# Comparing antibody Fv variants against a Mesorhizobium DUF982 protein

The starting design is an antibody Fv that sits across the helices and an adjoining loop of a DUF982 domain-containing protein from Mesorhizobium.

Target: MHWFDRVSVREIATGQTRGVNSVEAAIEEMQTWPKVGPKLRAAYPVCYGVVAGEEGFTVEQARAAFVAAAKEAKVLRAE

Starting Fv: VH: QVQLVQSGAEVKKPGASVKVSCKAFGYTFIFYQIHWVRQAPGQGLEWVGWISPYSGATRYAQKFQGRVTMTRDTSISTAYMELSRLRSDDTAVYYCARMNHLLGVSFDSWGQGTMVTVSS VL: DIQMTQSPSSVSASVGDRVTIACQASQYIDDALNWYQQRPGKAPQLLIYAASSLYSGVPSRFSGSGSGTDFTLTINSLQPEDFATYYCQQSELKPLTFGGGTKLEIK

In silico complex, binder last:
Amino acid sequence: MHWFDRVSVREIATGQTRGVNSVEAAIEEMQTWPKVGPKLRAAYPVCYGVVAGEEGFTVEQARAAFVAAAKEAKVLRAE
Amino acid sequence: QVQLVQSGAEVKKPGASVKVSCKAFGYTFIFYQIHWVRQAPGQGLEWVGWISPYSGATRYAQKFQGRVTMTRDTSISTAYMELSRLRSDDTAVYYCARMNHLLGVSFDSWGQGTMVTVSS
Amino acid sequence: DIQMTQSPSSVSASVGDRVTIACQASQYIDDALNWYQQRPGKAPQLLIYAASSLYSGVPSRFSGSGSGTDFTLTINSLQPEDFATYYCQQSELKPLTFGGGTKLEIK
Repeated sequence: MHWFDRVSVREIATGQTRGVNSVEAAIEEMQTWPKVGPKLRAAYPVCYGVVAGEEGFTVEQARAAFVAAAKEAKVLRAE
Repeated sequence: QVQLVQSGAEVKKPGASVKVSCKAFGYTFIFYQIHWVRQAPGQGLEWVGWISPYSGATRYAQKFQGRVTMTRDTSISTAYMELSRLRSDDTAVYYCARMNHLLGVSFDSWGQGTMVTVSS
Repeated sequence: DIQMTQSPSSVSASVGDRVTIACQASQYIDDALNWYQQRPGKAPQLLIYAASSLYSGVPSRFSGSGSGTDFTLTINSLQPEDFATYYCQQSELKPLTFGGGTKLEIK
């Protein structure tokens, strides 16, 4: 597991807040979002690069990309 | 190499249920949604739903809501689709497919298909 | 939901011909369009993703083009193994939806 500080998002199916604490959970959550916008598309290579152990990708980059995608999807919530 | 292998053909009577399996090979099962798509004889492709192997979360097409249940067993990298209260217009080939968001949100690997025949 | 319309529904052509298949989306989908080939009795296989990107192992005689709402798949120098049904699929908005298919028959 590639852990990072929690990001809170609105779960589309339920409207409830989900705490996302890992790159693996971020990948799973992003796949539930209906609109595939540019920030979401850009987040996938970073997150998959981290879980594959590819050089040049960090957990911090993956978290930042997930946050940007969550803002775009209008699901980001305050801590 | 990525491969999805499905269970064998099924013949069912109206009112029965069918459970189709889809075993994944050659990749990390929990990172990719498994989608189910069916194709009636001579017809096009119809989306049934998806399951997240990571959490077990599902989404079903409205047409199938209440009749379909998708599950998985991560210990054997296998997804399942169960369709209940079968009727003759459920006769179709049922495919599992892996969604790959890195390849334009496409189905980059498909199972060989499972023929389900519903007849009296 | 986004509706995808393919045309023609079928086409007959000879080996060596150039064939073009059209796909139209009911709303703007940028380049979020994938193409699949389904040979008789087989599962669909990914051919082109993101309108024009050739999937690994697909022969270069296949090409895709278009953006917005109008897309085409072109097969240059048709081969006997290209006898199949072709489907487009949009990936802009879930639920993902398929075109009705175009059956390519060899004369």

The heavy chain covers the target's helical face around E28, Q31, Y44 and Y48, while CDR-L3 runs along the target's P34–V36 loop. Numbering is sequential along each chain. All structures and outcomes here are computed, not measured.

## Light-chain E92->Y + K94->E

In CDR-L3, E92 forms a salt bridge with target K35, while K94 rests on target P34 and hydrogen-bonds to the Q31 backbone. Scoring the pair suggests much better binding, and this mutant becomes the current lead.

Y92 lies against K35, both positions keep their backbone-to-backbone bonds, and heavy-chain R59 gains a bond to the target's T32 backbone. Removing a positive charge near K35 may help, but neither change is tested alone.

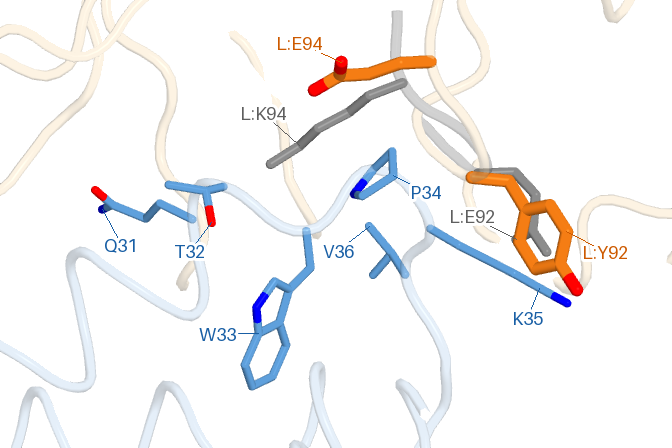
Light-chain E92->Y + K94->E beside target P34, K35 and V36, with old side chains gray, new ones orange and the target blue. Here and below, any dashes link polar atoms that lie close in one sampled model; a bond that most other predictions lack is treated as absent in the text.

## Heavy-chain F31->L

F31 in CDR-H1 touches target E24 and V51, and its backbone bonds to target Q31 and Y48. Probably, leucine leaves the Fv binding about as tightly, so the lead stays. The backbone bonds and V51 contact survive, suggesting that the ring is dispensable.

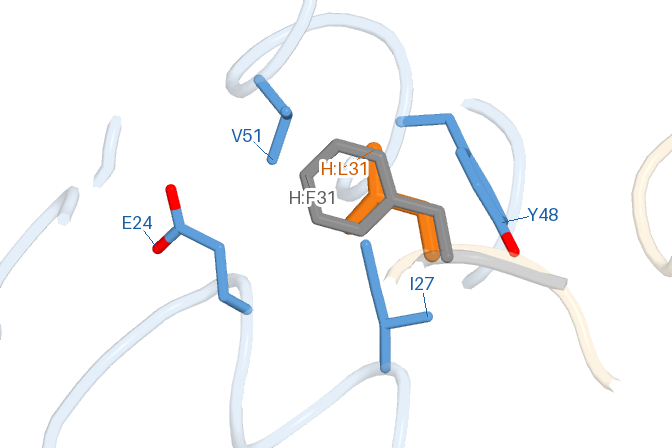
Heavy-chain F31->L near target E24, Y48 and V51.

## Heavy-chain V105->S

V105 in CDR-H3 leans on target V36. The sequence containing serine is predicted to bind more tightly and becomes the current lead. S105 only grazes V36, while heavy-chain S55 gains packing against target E28. A small polar side chain may be easier to accommodate here.

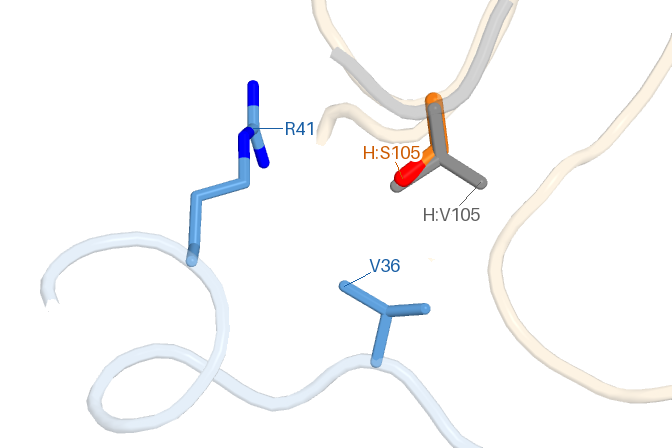
Heavy-chain V105->S near target V36 and R41.

## Heavy-chain S52->D + light-chain D31->Q

S52 in CDR-H2 hydrogen-bonds to target E28, and D31 in CDR-L1 pairs with target R41. The predicted consequence is greatly weakened binding. D52 puts a negative charge beside E28, and the glutamine loses the salt bridge, although light-chain D30 picks one up. Either change could be costly.

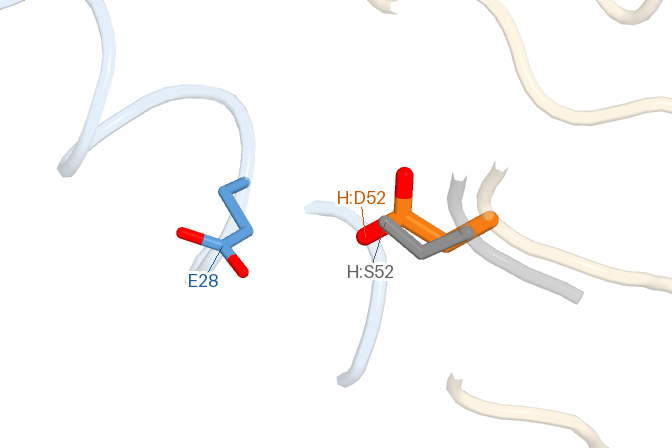
Heavy-chain S52->D beside target E28.

## Heavy-chain R59->Y + light-chain A50->V

R59 in CDR-H2 bonds to the target's T32 backbone, and A50 in CDR-L2 brushes target R41. Here the pair keeps predicted binding about steady and is not adopted. Y59 makes no lasting contact and V50 remains marginal, so the arginine's bond seems optional.

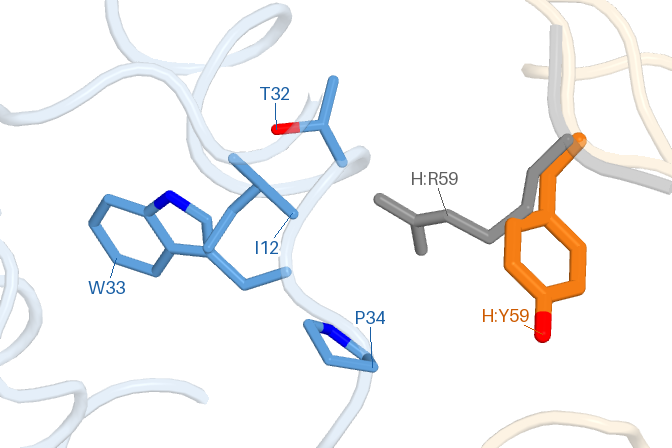
Heavy-chain R59->Y near target I12, T32 and P34.

## Heavy-chain W50->Q + S105->W

W50 in CDR-H2 rests against target T32, while S105 hardly reaches target V36. Scoring this mutant suggests far poorer binding. No reliable pose emerges, so contacts cannot explain the result. Lost aromatic packing at 50 and crowding at 105 are both plausible.

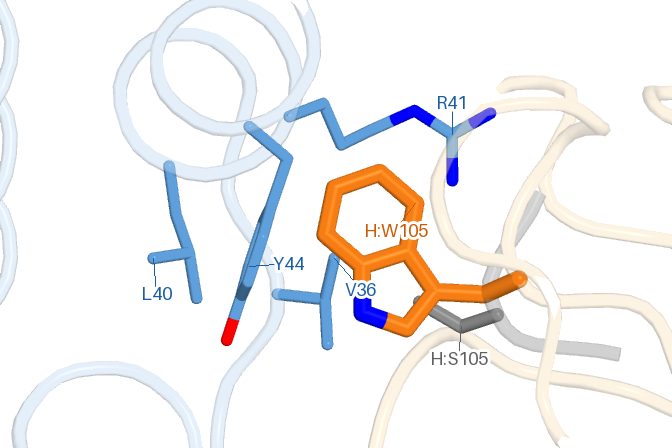
Heavy-chain S105->W with target V36, R41 and Y44.

## Heavy-chain F31->V + H101->W

F31 contacts target E24, Y48 and V51, and H101 in CDR-H3 sits against target Q31 and Y44. These changes probably leave the Fv binding much less tightly.

W101 reaches the same partners, but the pose shifts, and heavy-chain Q33 and W50 lose contacts with target Q31 and T32. The bulky indole may be displacing its neighbours, though the branched valine could contribute.

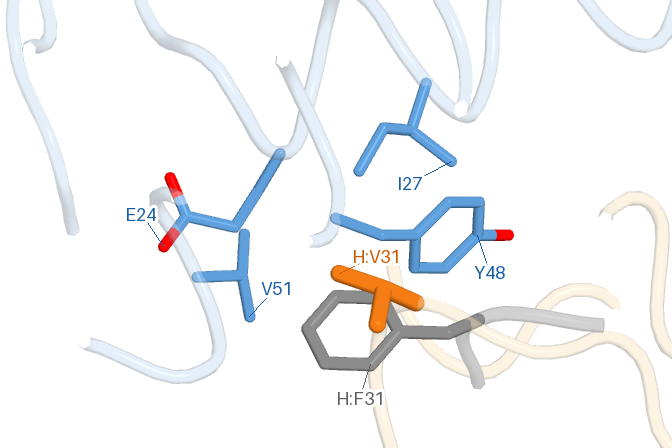
Heavy-chain F31->V among target E24, I27, Y48 and V51.

## Light-chain L93->F

L93 in CDR-L3 lies against target K35. The sequence containing phenylalanine is expected to bind with roughly unchanged tightness, so leucine stays. The ring also reaches target P34, but that extra surface apparently adds little.

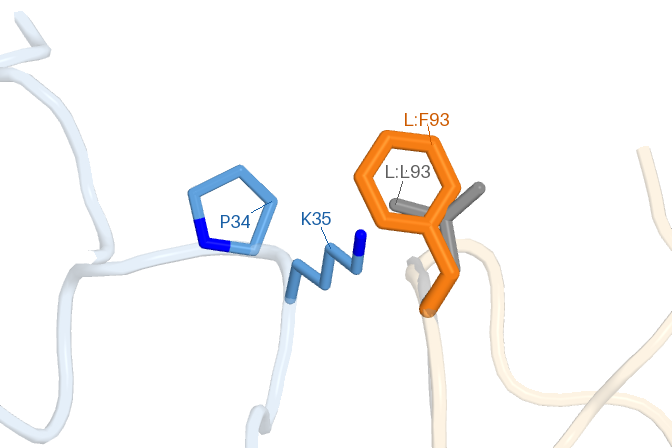
Light-chain L93->F beside target P34 and K35.

## Light-chain L93->Q + E94->N

L93 touches target K35, while E94 meets target P34 through both packing and a backbone bond. The modelled consequence is sharply weakened binding. Q93 still touches K35 and N94 keeps the bond, but the P34 packing disappears, as does light-chain Y92's contact with K35. The two amides may fit this loop less snugly.

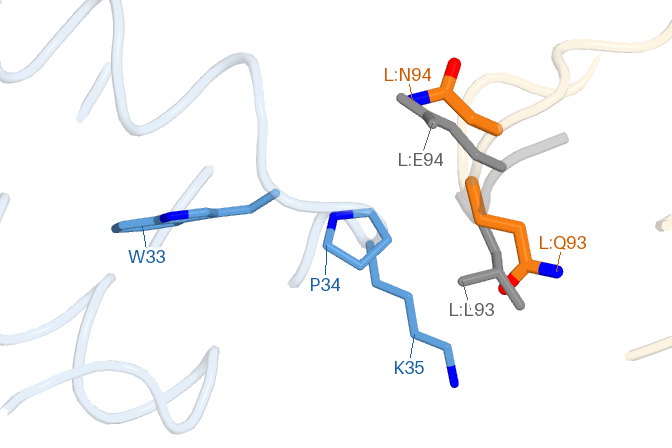
Light-chain L93->Q + E94->N along target W33, P34 and K35.

## Heavy-chain S55->M + R59->L

In CDR-H2, S55 hydrogen-bonds to target E28 and R59 to the target's T32 backbone. Here the changes keep computed binding about level, and the lead stands. Both bonds go, along with the one from heavy-chain S52 to E28. Methionine's packing against E28 may compensate, or these bonds may be worth little.

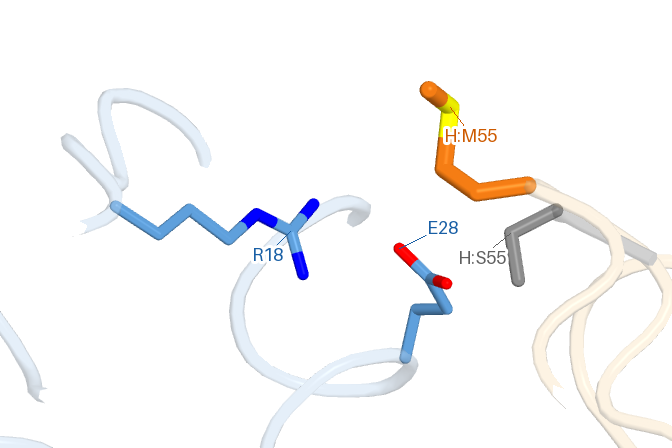
Heavy-chain S55->M near target R18 and E28.

## Heavy-chain S55->K + S105->G

S55 engages target E28, and S105 skims target V36. Scoring the pair suggests essentially unchanged binding, so neither is kept. K55 forms a salt bridge with target E11 but also approaches the positive target R18, and these effects may cancel. G105 has no stable contact, which gives up little compared with serine.

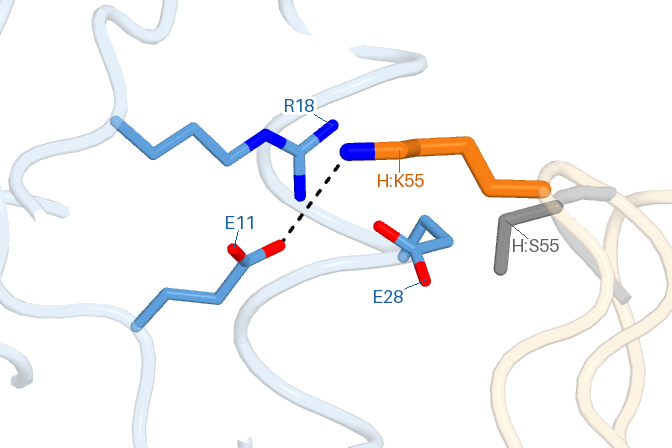
Heavy-chain S55->K among target E11, R18 and E28.

## Heavy-chain F31->L with S105 present

In the current lead, F31 touches target E24, Y48 and V51. Leucine probably leaves the Fv binding about as tightly, and the lead is unchanged. That packing is lost while the backbone bonds to target Q31 and Y48 persist, again suggesting that the ring contributes little.

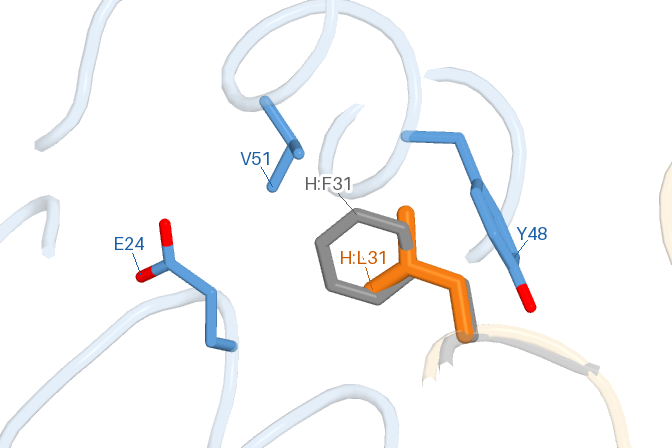
Heavy-chain F31->L beside target E24, Y48 and V51.

## Heavy-chain H101->F + S105->A

H101 nestles against target Q31 and Y44, with S105 at the fringe of target V36. The sequence containing both changes is predicted to bind far more loosely. F101 keeps the same partners and A105 loses only a marginal touch, so the contacts do not explain the drop. Histidine's smaller, polar ring may matter.

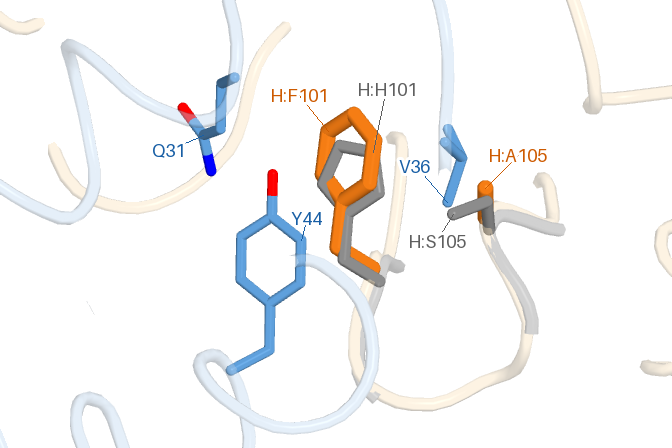
Heavy-chain H101->F + S105->A near target Q31, V36 and Y44.

## Heavy-chain H101->F + light-chain Y92->M

H101 meets target Q31 and Y44, while Y92 lies along target K35 and bonds to the V36 backbone. The expected consequence is weakened binding. M92 keeps the bond but loses K35, and several heavy-chain contacts with target E24 and Y48 fade. Suspicion falls on F101 again, though methionine may share the cost.

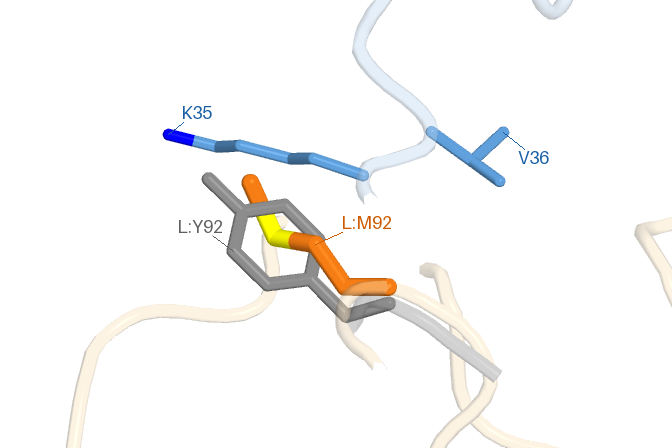
Light-chain Y92->M beside target K35 and V36.

## Heavy-chain F31->L + light-chain A32->V

F31 rests on target E24, Y48 and V51, whereas A32 in CDR-L1 has no consistent partner. Here the pair raises predicted binding and becomes the current lead.

V32 packs against target R41, and light-chain D30 gains a salt bridge to the same arginine. Since F31->L alone is neutral on this background, valine is the likely source of the gain. It may support the arginine's hydrocarbon stem while nearby aspartates meet its charged tip.

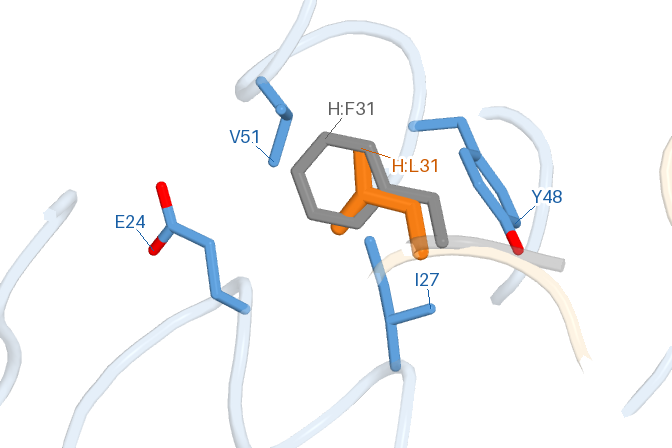
Heavy-chain F31->L with target E24, I27, Y48 and V51.

## Heavy-chain H101->L + light-chain E94->M

H101 contacts target Q31 and Y44, and E94 holds target P34. Scoring these changes suggests much poorer binding. L101 retains histidine's partners, but M94 loses the backbone bond and scarcely meets P34. A looser CDR-L3 and lost polarity at 101 could both contribute.

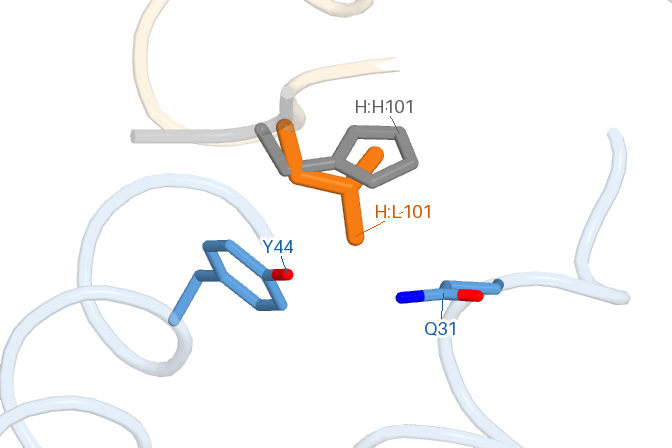
Heavy-chain H101->L beside target Q31 and Y44.

## Heavy-chain H101->L + S105->L

H101 sits on target Q31 and Y44, while S105 only just reaches target V36. Probably, the two leucines leave the Fv binding far less tightly. L101 adds target Y48 and L105 presses on V36, but heavy-chain L31 loses its backbone bond to target Q31. Extra hydrophobic contact seems a poor substitute for the original fit.

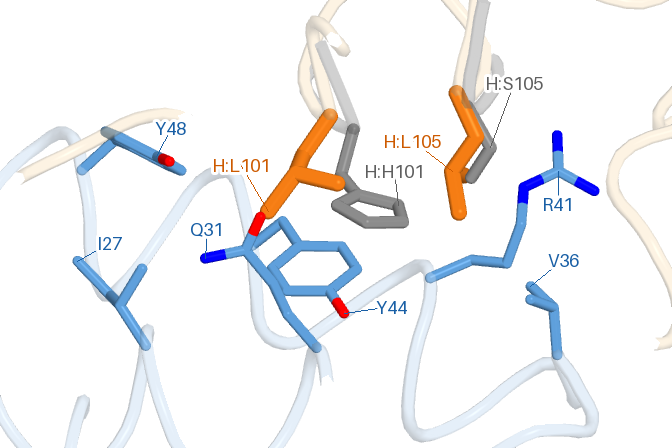
Heavy-chain H101->L + S105->L among target Q31, V36, Y44 and Y48.

## What this target wants from a binder

The best design overall carries heavy-chain F31->L + V105->S and light-chain A32->V + E92->Y + K94->E. It has a confidently modelled interface and is predicted to bind far better than the start.

Final Fv: VH: QVQLVQSGAEVKKPGASVKVSCKAFGYTFILYQIHWVRQAPGQGLEWVGWISPYSGATRYAQKFQGRVTMTRDTSISTAYMELSRLRSDDTAVYYCARMNHLLGSSFDSWGQGTMVTVSS VL: DIQMTQSPSSVSASVGDRVTIACQASQYIDDVLNWYQQRPGKAPQLLIYAASSLYSGVPSRFSGSGSGTDFTLTINSLQPEDFATYYCQQSYLEPLTFGGGTKLEIK

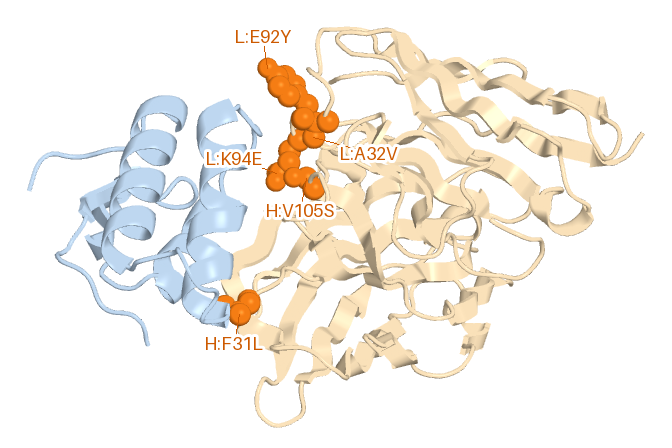
The final complex, with the target pale blue, the Fv pale orange and side chains that differ from the start as orange spheres.

Along the target's P34–V36 loop, the predictions favor light-chain Y92 and E94, which combine backbone bonds with side-chain packing. Around target R41, they favor a small hydrophobic valine at light-chain 32 beside the acidic D30 and D31.

On the helical face, the favored design keeps heavy-chain Q33 on target Q31, aromatic W50 on target T32, and H101 against target Q31 and Y44. Every mutant replacing that histidine has poorer predicted binding, though each carries a second change. Serine is preferred over valine at heavy-chain 105. There is more freedom at heavy-chain 55 and 59, and either leucine or phenylalanine suits heavy-chain 31 and light-chain 93.

The paired changes argue, less directly, against an acid facing target E28, bulk at heavy-chain 105, and anything that loosens the light chain's hold on target P34.